A histidine on one of the target's helices sits among four nanobody side chains: a leucine, a valine and a tryptophan rest against it, while a glutamate holds it with hydrogen bonds. The target is a DUF1805 domain-containing protein from a Bdellovibrionales bacterium. All structures and binding outcomes here are computed predictions, with nothing measured at the bench.

Target sequence: MTLNGYEKMRLDLAMPLLIIRGKRGFVSNPYMNASVCSRKTKEACAIVAGEIHSHHEMIEAKVIEVSDTARALGVRVGMTGGEALARFK

Starting nanobody: QVQLQESGGGLVQAGGSLRLSCAASGTIDGVLLMGWYRQAPGKQREWVAGIVLDEDLEYADFVKGRFTISRDNAKNTVFLQMNSLKPEDTAVYYCNRYDLGVPSGDVPWGKGTQVTVSS

Predicted structure:
Amino acid sequence: MTLNGYEKMRLDLAMPLLIIRGKRGFVSNPYMNASVCSRKTKEACAIVAGEIHSHHEMIEAKVIEVSDTARALGVRVGMTGGEALARFK
Amino acid sequence: QVQLQESGGGLVQAGGSLRLSCAASGTIDGVLLMGWYRQAPGKQREWVAGIVLDEDLEYADFVKGRFTISRDNAKNTVFLQMNSLKPEDTAVYYCNRYDLGVPSGDVPWGKGTQVTVSS
Repeated sequence: MTLNGYEKMRLDLAMPLLIIRGKRGFVSNPYMNASVCSRKTKEACAIVAGEIHSHHEMIEAKVIEVSDTARALGVRVGMTGGEALARFK
Repeated sequence: QVQLQESGGGLVQAGGSLRLSCAASGTIDGVLLMGWYRQAPGKQREWVAGIVLDEDLEYADFVKGRFTISRDNAKNTVFLQMNSLKPEDTAVYYCNRYDLGVPSGDVPWGKGTQVTVSS
């Protein structure tokens, strides 16, 4: 159990699929795009830039896409993954 | 605000060991990332090791089991045990934190602690 109530997930595909999930939403690398989150669920999601291989990189990486629900929570393109996670706690 | 102070660096022969300490002061609530970076002259600062989501340990590939990150039970101090040191490990070592709710760039880098490994 994490101190902050977040979960991290990793699936070792050819590039790792990486997710950090909070109570209100999650951050992912670009195996998906934010429009899928907006169309399919009420879930807030933010997609981070770059070729990342670990969750620490995800926390430091730049948000490049924001779902409608994540935008309503104050997430914006240009934030870091960590700043987006603060809105998803 | 949060202030970080690195200590424990020094001059050591190749194959030797050092233990670095990072003491944090100020409000510490909701730490997403806490860890160590290093910067050699003319190079970019790079990740060494850290504690992610206050739970999991992550190490850079070059560490290869030589360094171990740990923390004090009080959670205000993080340590980096550095064994089997190589000249390539020569750098200034910095600790840093990414706190929940603190905007990017608001946690200043400390002065760092110099590690020099002679052959």

Residues are numbered sequentially along each chain, not by an antibody scheme, which makes that histidine the target's H56. Each candidate adds mutations to the working design, the best nanobody so far.

What happens with V52->K and L53->F in CDR2? The binder's V52 rests against target H56, and its L53 against target Y6, K8 and I20. Predicted affinity decreases sharply. The candidate has no reliable placement on the target, so its new contacts are unknown. A charged lysine may fit poorly beside the histidine, or the ring may crowd the leucine's spot.

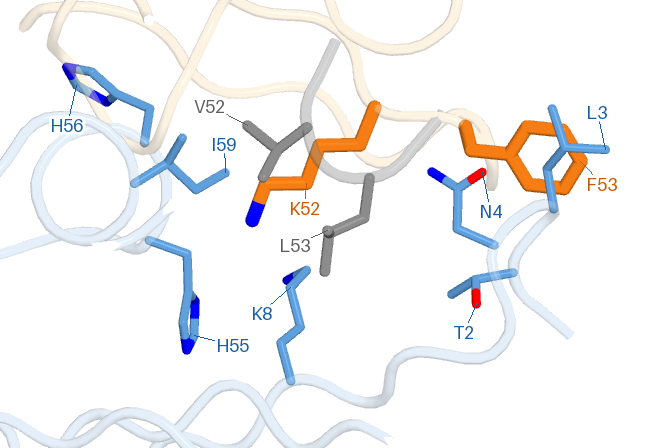
L53->F and V52->K overlaid on the earlier pose, with old side chains gray, new ones orange and target residues, including K8 and H56, blue. Dashes in these pictures mark polar contacts in a single prediction; some don't hold up in repeat predictions, and the text doesn't count them.

How does the nanobody fare with V52->A and P103->L? The first trims the valine beside target H56, and the second replaces a CDR3 proline that grazes target E83. This candidate comes out far behind in the prediction, with no dependable binding geometry. Alanine may be too short to reach the histidine, although losing the proline could also loosen CDR3.

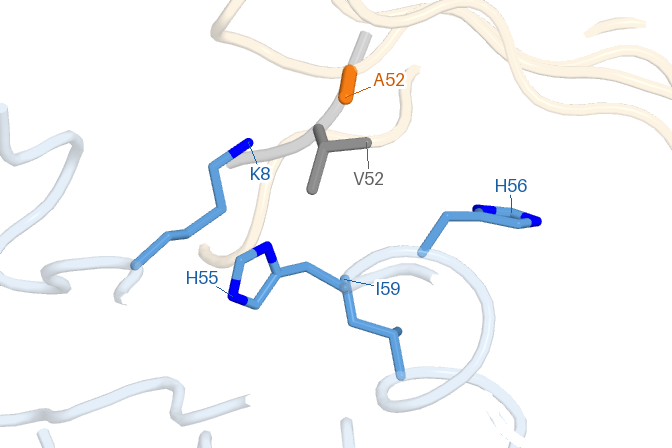
V52->A beside target K8, H55, H56 and I59.

What does L53->Y do alone? It puts an aromatic ring where leucine meets target Y6, K8 and I20. The mutation is predicted to weaken binding greatly, and no clear interface emerges. With nothing else changed, the likely reading is that this spot has trouble accommodating tyrosine's bulk or its polar hydroxyl.

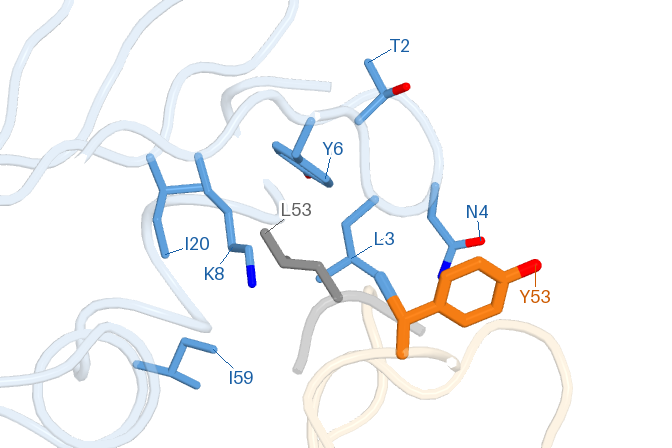
L53->Y among target L3, Y6, K8 and I20.

And E58->D together with L100->F? The binder's E58 hydrogen-bonds to target S54 and H56 and to the backbone of H55 and H56, while its L100, in CDR3, lies against target Y6, A86 and K89. The result is a poorer predicted binder whose position is uncertain. Aspartate keeps the charge but is a carbon shorter, so it may miss those hydrogen bonds. The larger phenylalanine could equally be responsible.

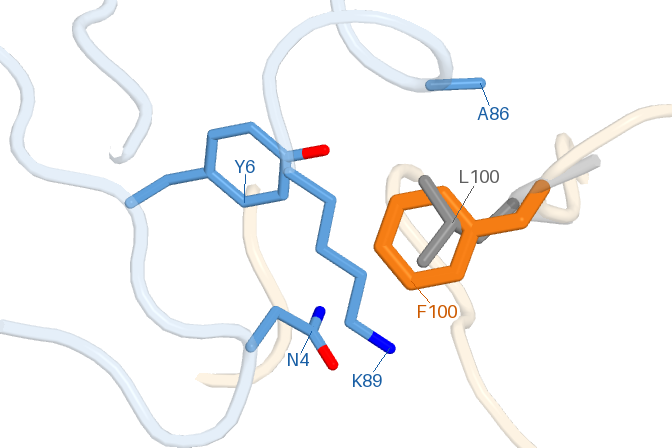
L100->F near target Y6, A86 and K89.

What if V31->T, L32->F, Y98->Q and S104->W arrive at once? In CDR1, V31 makes a backbone hydrogen bond to target N4, and L32 touches target Y6 and G82. In CDR3, Y98 leans on target I59, and S104 makes a backbone hydrogen bond to target E83. Predicted affinity decreases. The modelled complex is too uncertain to read, though the new rings may need more room than the surface offers.

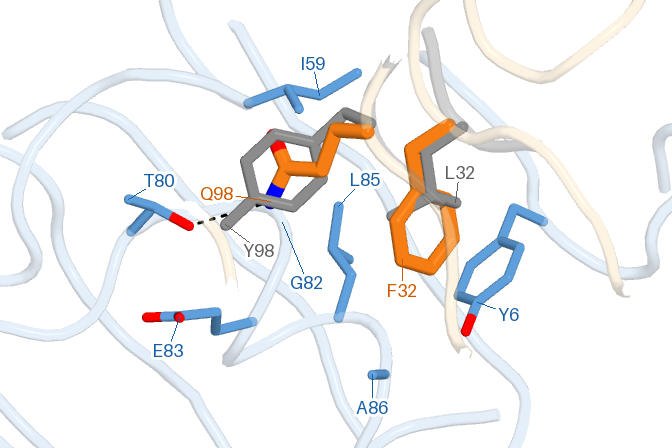
L32->F and Y98->Q with target Y6, I59, G82 and E83.

Does L32->M by itself make a difference? A flexible, unbranched side chain replaces the leucine lying on target Y6 and G82. Predicted binding is essentially unchanged, so the starting nanobody remains the working design. Methionine touches target I59, G82 and L85. Elsewhere, binder L53 reaches target I59 and binder Y98 bonds to the backbone of target E83, while binder V31 loses its bond to target N4 and framework Y37 its packing against target E60. These gains and losses may simply cancel.

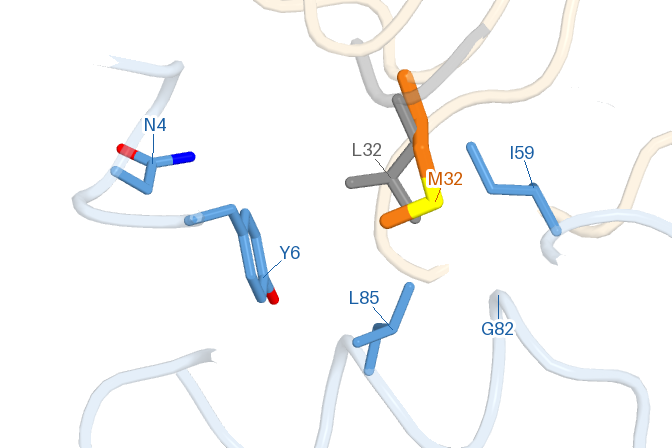
L32->M amid target Y6, I59, G82 and L85.

Where do G30->A, L32->E, L53->I and L100->F lead? The binder's G30 only brushes target N4, whereas the three leucines all touch target Y6, among other residues. The candidate is a much poorer predicted binder and cannot be placed with confidence. One plausible cause is disruption of the nonpolar cluster around that tyrosine, which receives a charge and two changes of shape together.

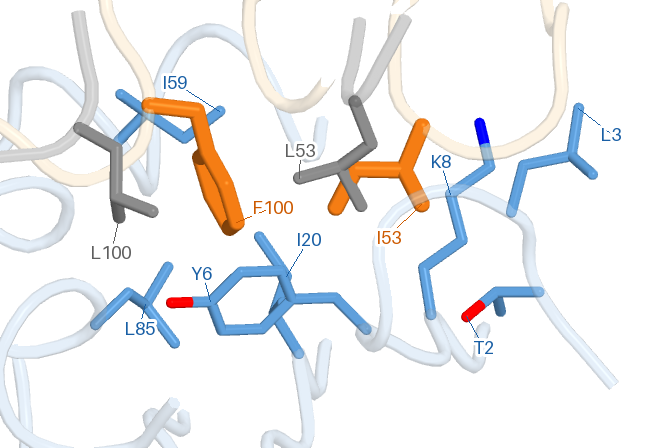
L53->I and L100->F with target Y6, K8, I20 and L85.

What comes of L33->W, V52->F, G101->S and P103->L? The binder's L33 sits against target H56, I59 and E60, and its V52 shares that histidine. The glycine and proline skim target A86 and E83, respectively. Binding is predicted to weaken substantially. No trustworthy contacts are available, but two large rings next to the same histidine could well overfill the space.

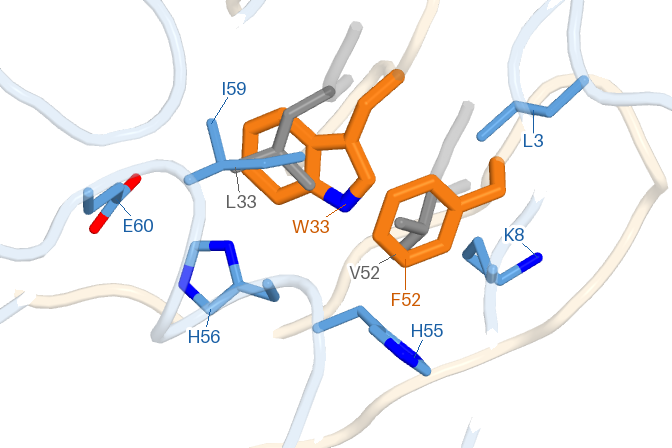
V52->F and L33->W around target H56, I59 and E60.

How about V31->I, L33->K, L53->F and E58->G? The valine has a backbone bond to target N4, binder L33 and E58 both engage target H56, and binder L53 lies on target Y6, K8 and I20. The prediction puts this candidate far behind, without a settled orientation. Glycine cannot supply glutamate's side-chain hydrogen bonds, and lysine brings charge to a packing position. Either could hurt, as could the ring at binder position 53.

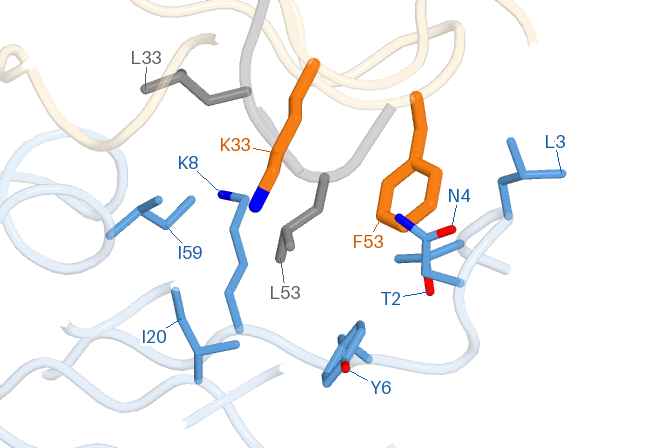
L53->F and L33->K superimposed on the earlier pose, near target Y6, K8, I20 and I59.

What is the effect of G30->K, L32->K, D54->S and S104->D? In order, the old residues graze target N4, rest on Y6 and G82, lean on L3, and form a backbone bond to E83. Predicted affinity falls steeply, and the interface is left undefined. A charge at binder position 32 is again a suspect, since nonpolar methionine was tolerated there, but its effect is not isolated.

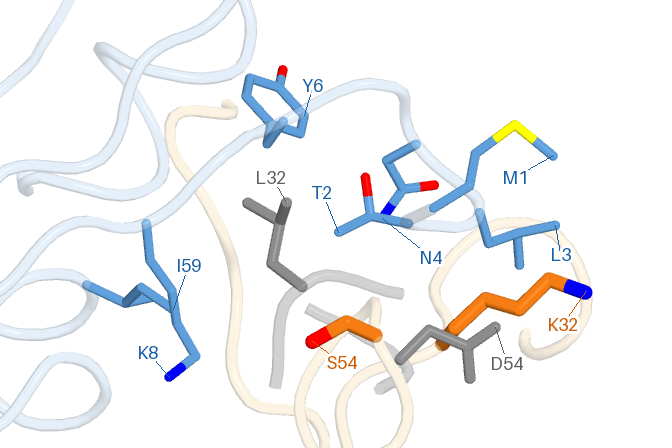
L32->K and D54->S laid over the earlier pose, with target L3, N4 and Y6.

What about exchanging two CDR2 glutamates, with E55->M and E58->S? The first touches target T2, and the second hydrogen-bonds along the target's S54 to H56 stretch. The pair makes a far poorer predicted binder, with no convincing docked arrangement. Serine is probably too short to replace the glutamate's bonds, though methionine may contribute to the loss.

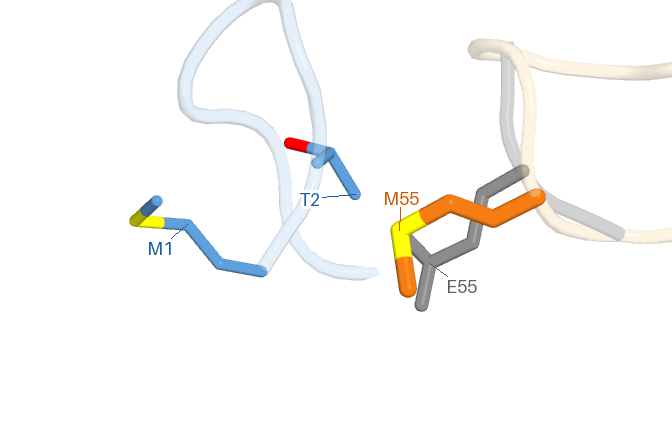
E55->M placed on the earlier pose beside target M1 and T2.

How does Y98->R play out? The binder's tyrosine lies against target I59. This mutation is predicted to strengthen binding, and it joins the working design. Arginine packs against target E60 and forms a salt bridge with it, which probably explains the gain: a long, positive side chain suits that acidic residue. Binder L32 also picks up target I59, while binder L32 and L53 lose target Y6 and binder V31 gives up its bond to target N4.

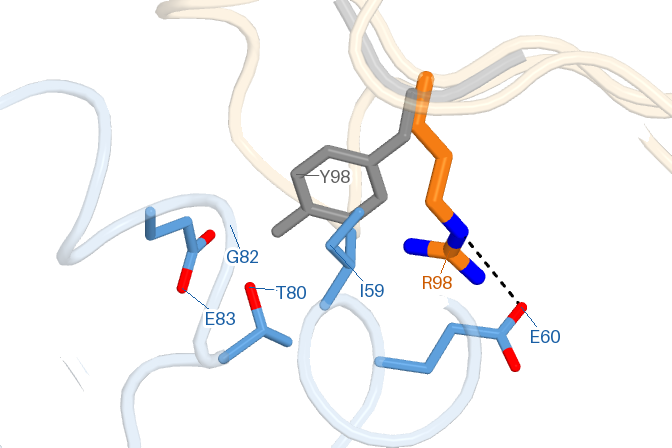
Y98->R with target I59, E60 and E83.

With R98 in place, what do I28->L, D29->F, D56->E and S104->R do? The binder's I28 has no steady partner, and its D29 just reaches target M1. Binder D56 forms a salt bridge with target K8, and binder S104 now bonds to target T80 as well as E83. The candidate lands far behind in the prediction, its contacts unresolved. A longer acid might misalign the salt bridge, or arginine might be too large for the serine's place.

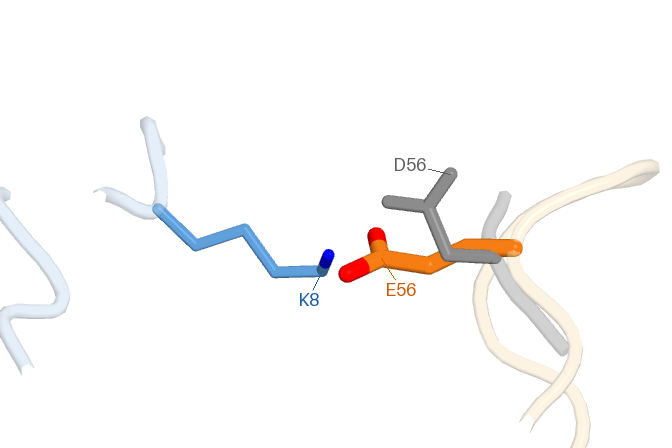
D56->E overlaid on the earlier pose next to target K8.

What follows from N96->I and S104->T in CDR3? The asparagine has no lasting contact with the target, while the serine bonds to target T80 and E83. Predicted affinity increases, and both mutations are carried forward. Isoleucine settles against target E60, as framework Y37 loses its hold on that residue. Threonine keeps the serine's hydrogen bonds and adds packing against target T80. Extra nonpolar contact at either position could account for the improvement.

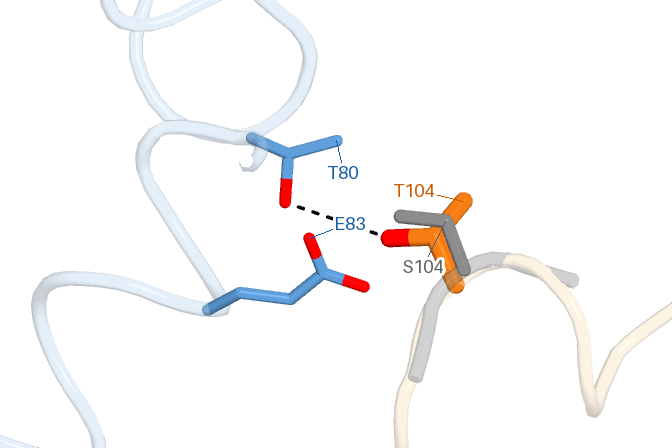
S104->T beside target T80 and E83.

How do V31->I, D54->Q, E55->S and G105->S compare? In the working design, V31 brushes target L3, D54 has no consistent contact, E55 touches target M1 and bonds to the backbone of T2, and G105 skims target E83. This candidate comes out ahead in the prediction and becomes the working design.

Binder Q54 now rests on target L3, binder S55 touches and hydrogen-bonds to target T2, and binder L53 gains a backbone-to-backbone hydrogen bond with target L3. The binder's I31 and S105 make little or no contact. Its Y37 regains the bond to target E60, while its V52 loses target H55 and its T104 loses target T80. A closer fit between CDR2 and the target's N-terminus is a plausible explanation, though no single mutation can take the credit.

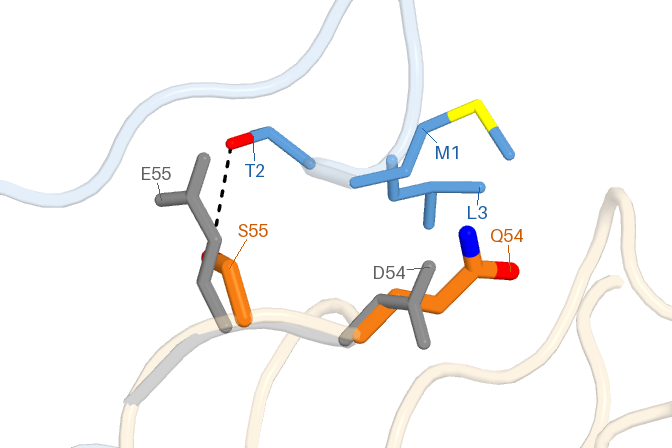
E55->S and D54->Q along target M1, T2 and L3.

What happens on adding V52->T, D56->S, E58->L and G101->A? The binder's V52 and E58 meet target H56, its D56 pairs with target K8, and its G101 lightly touches target A86. Binding is predicted to weaken markedly, so these mutations are dropped. The placement is unreliable, but serine cannot form the salt bridge and leucine cannot make the glutamate's hydrogen bonds, so lost polar anchors are a likely cause.

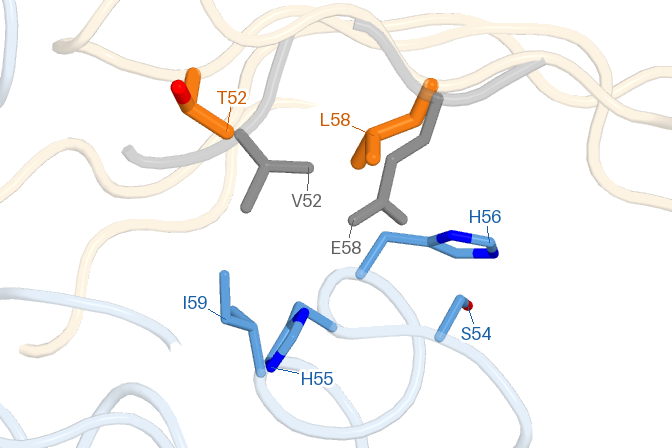
E58->L and V52->T mapped onto the earlier pose, near target S54, H55 and H56.

The best design overall carries V31->I, D54->Q, E55->S, N96->I, Y98->R, S104->T and G105->S. It is a far better predicted binder than the starting nanobody, with a confidently modelled interface.

Final sequence: QVQLQESGGGLVQAGGSLRLSCAASGTIDGILLMGWYRQAPGKQREWVAGIVLQSDLEYADFVKGRFTISRDNAKNTVFLQMNSLKPEDTAVYYCIRRDLGVPTSDVPWGKGTQVTVSS

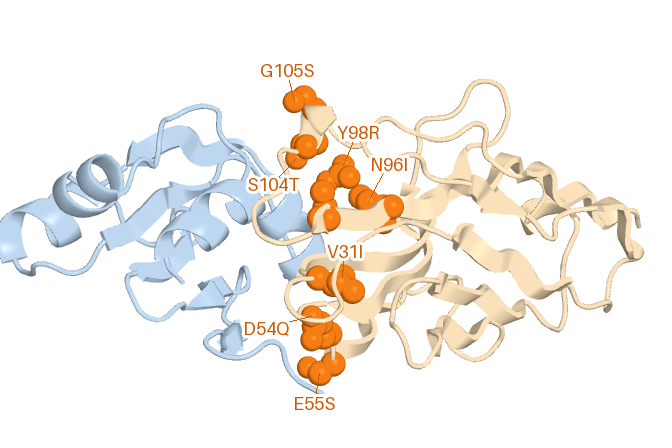
The final complex, with the target pale blue, the binder pale orange and side chains that differ from the start as orange spheres.

So what does this target want? The predictions favor enclosing its H56 with the binder's L33, V52 and W47, plus a glutamate at binder position 58 for hydrogen bonds. They also favor complementary charges: binder D56 opposite target K8, and binder R98 opposite target E60, the only gain traced to a single mutation. Medium-sized nonpolar side chains suit binder positions 32, 53, 96 and 100. Neutral polar ones at binder positions 54 and 55 fit the target's N-terminus, and a small hydroxyl-bearing residue at binder position 104 sits well by target E83.

The predictions argue most directly against tyrosine at binder position 53. Other things to avoid in the binder are rings at 32, 33, 52, 53 or 100, charges at 32, 33 or 52, and replacing V52, D56 or E58. Those warnings are less certain, because each comes from candidates carrying several mutations at once.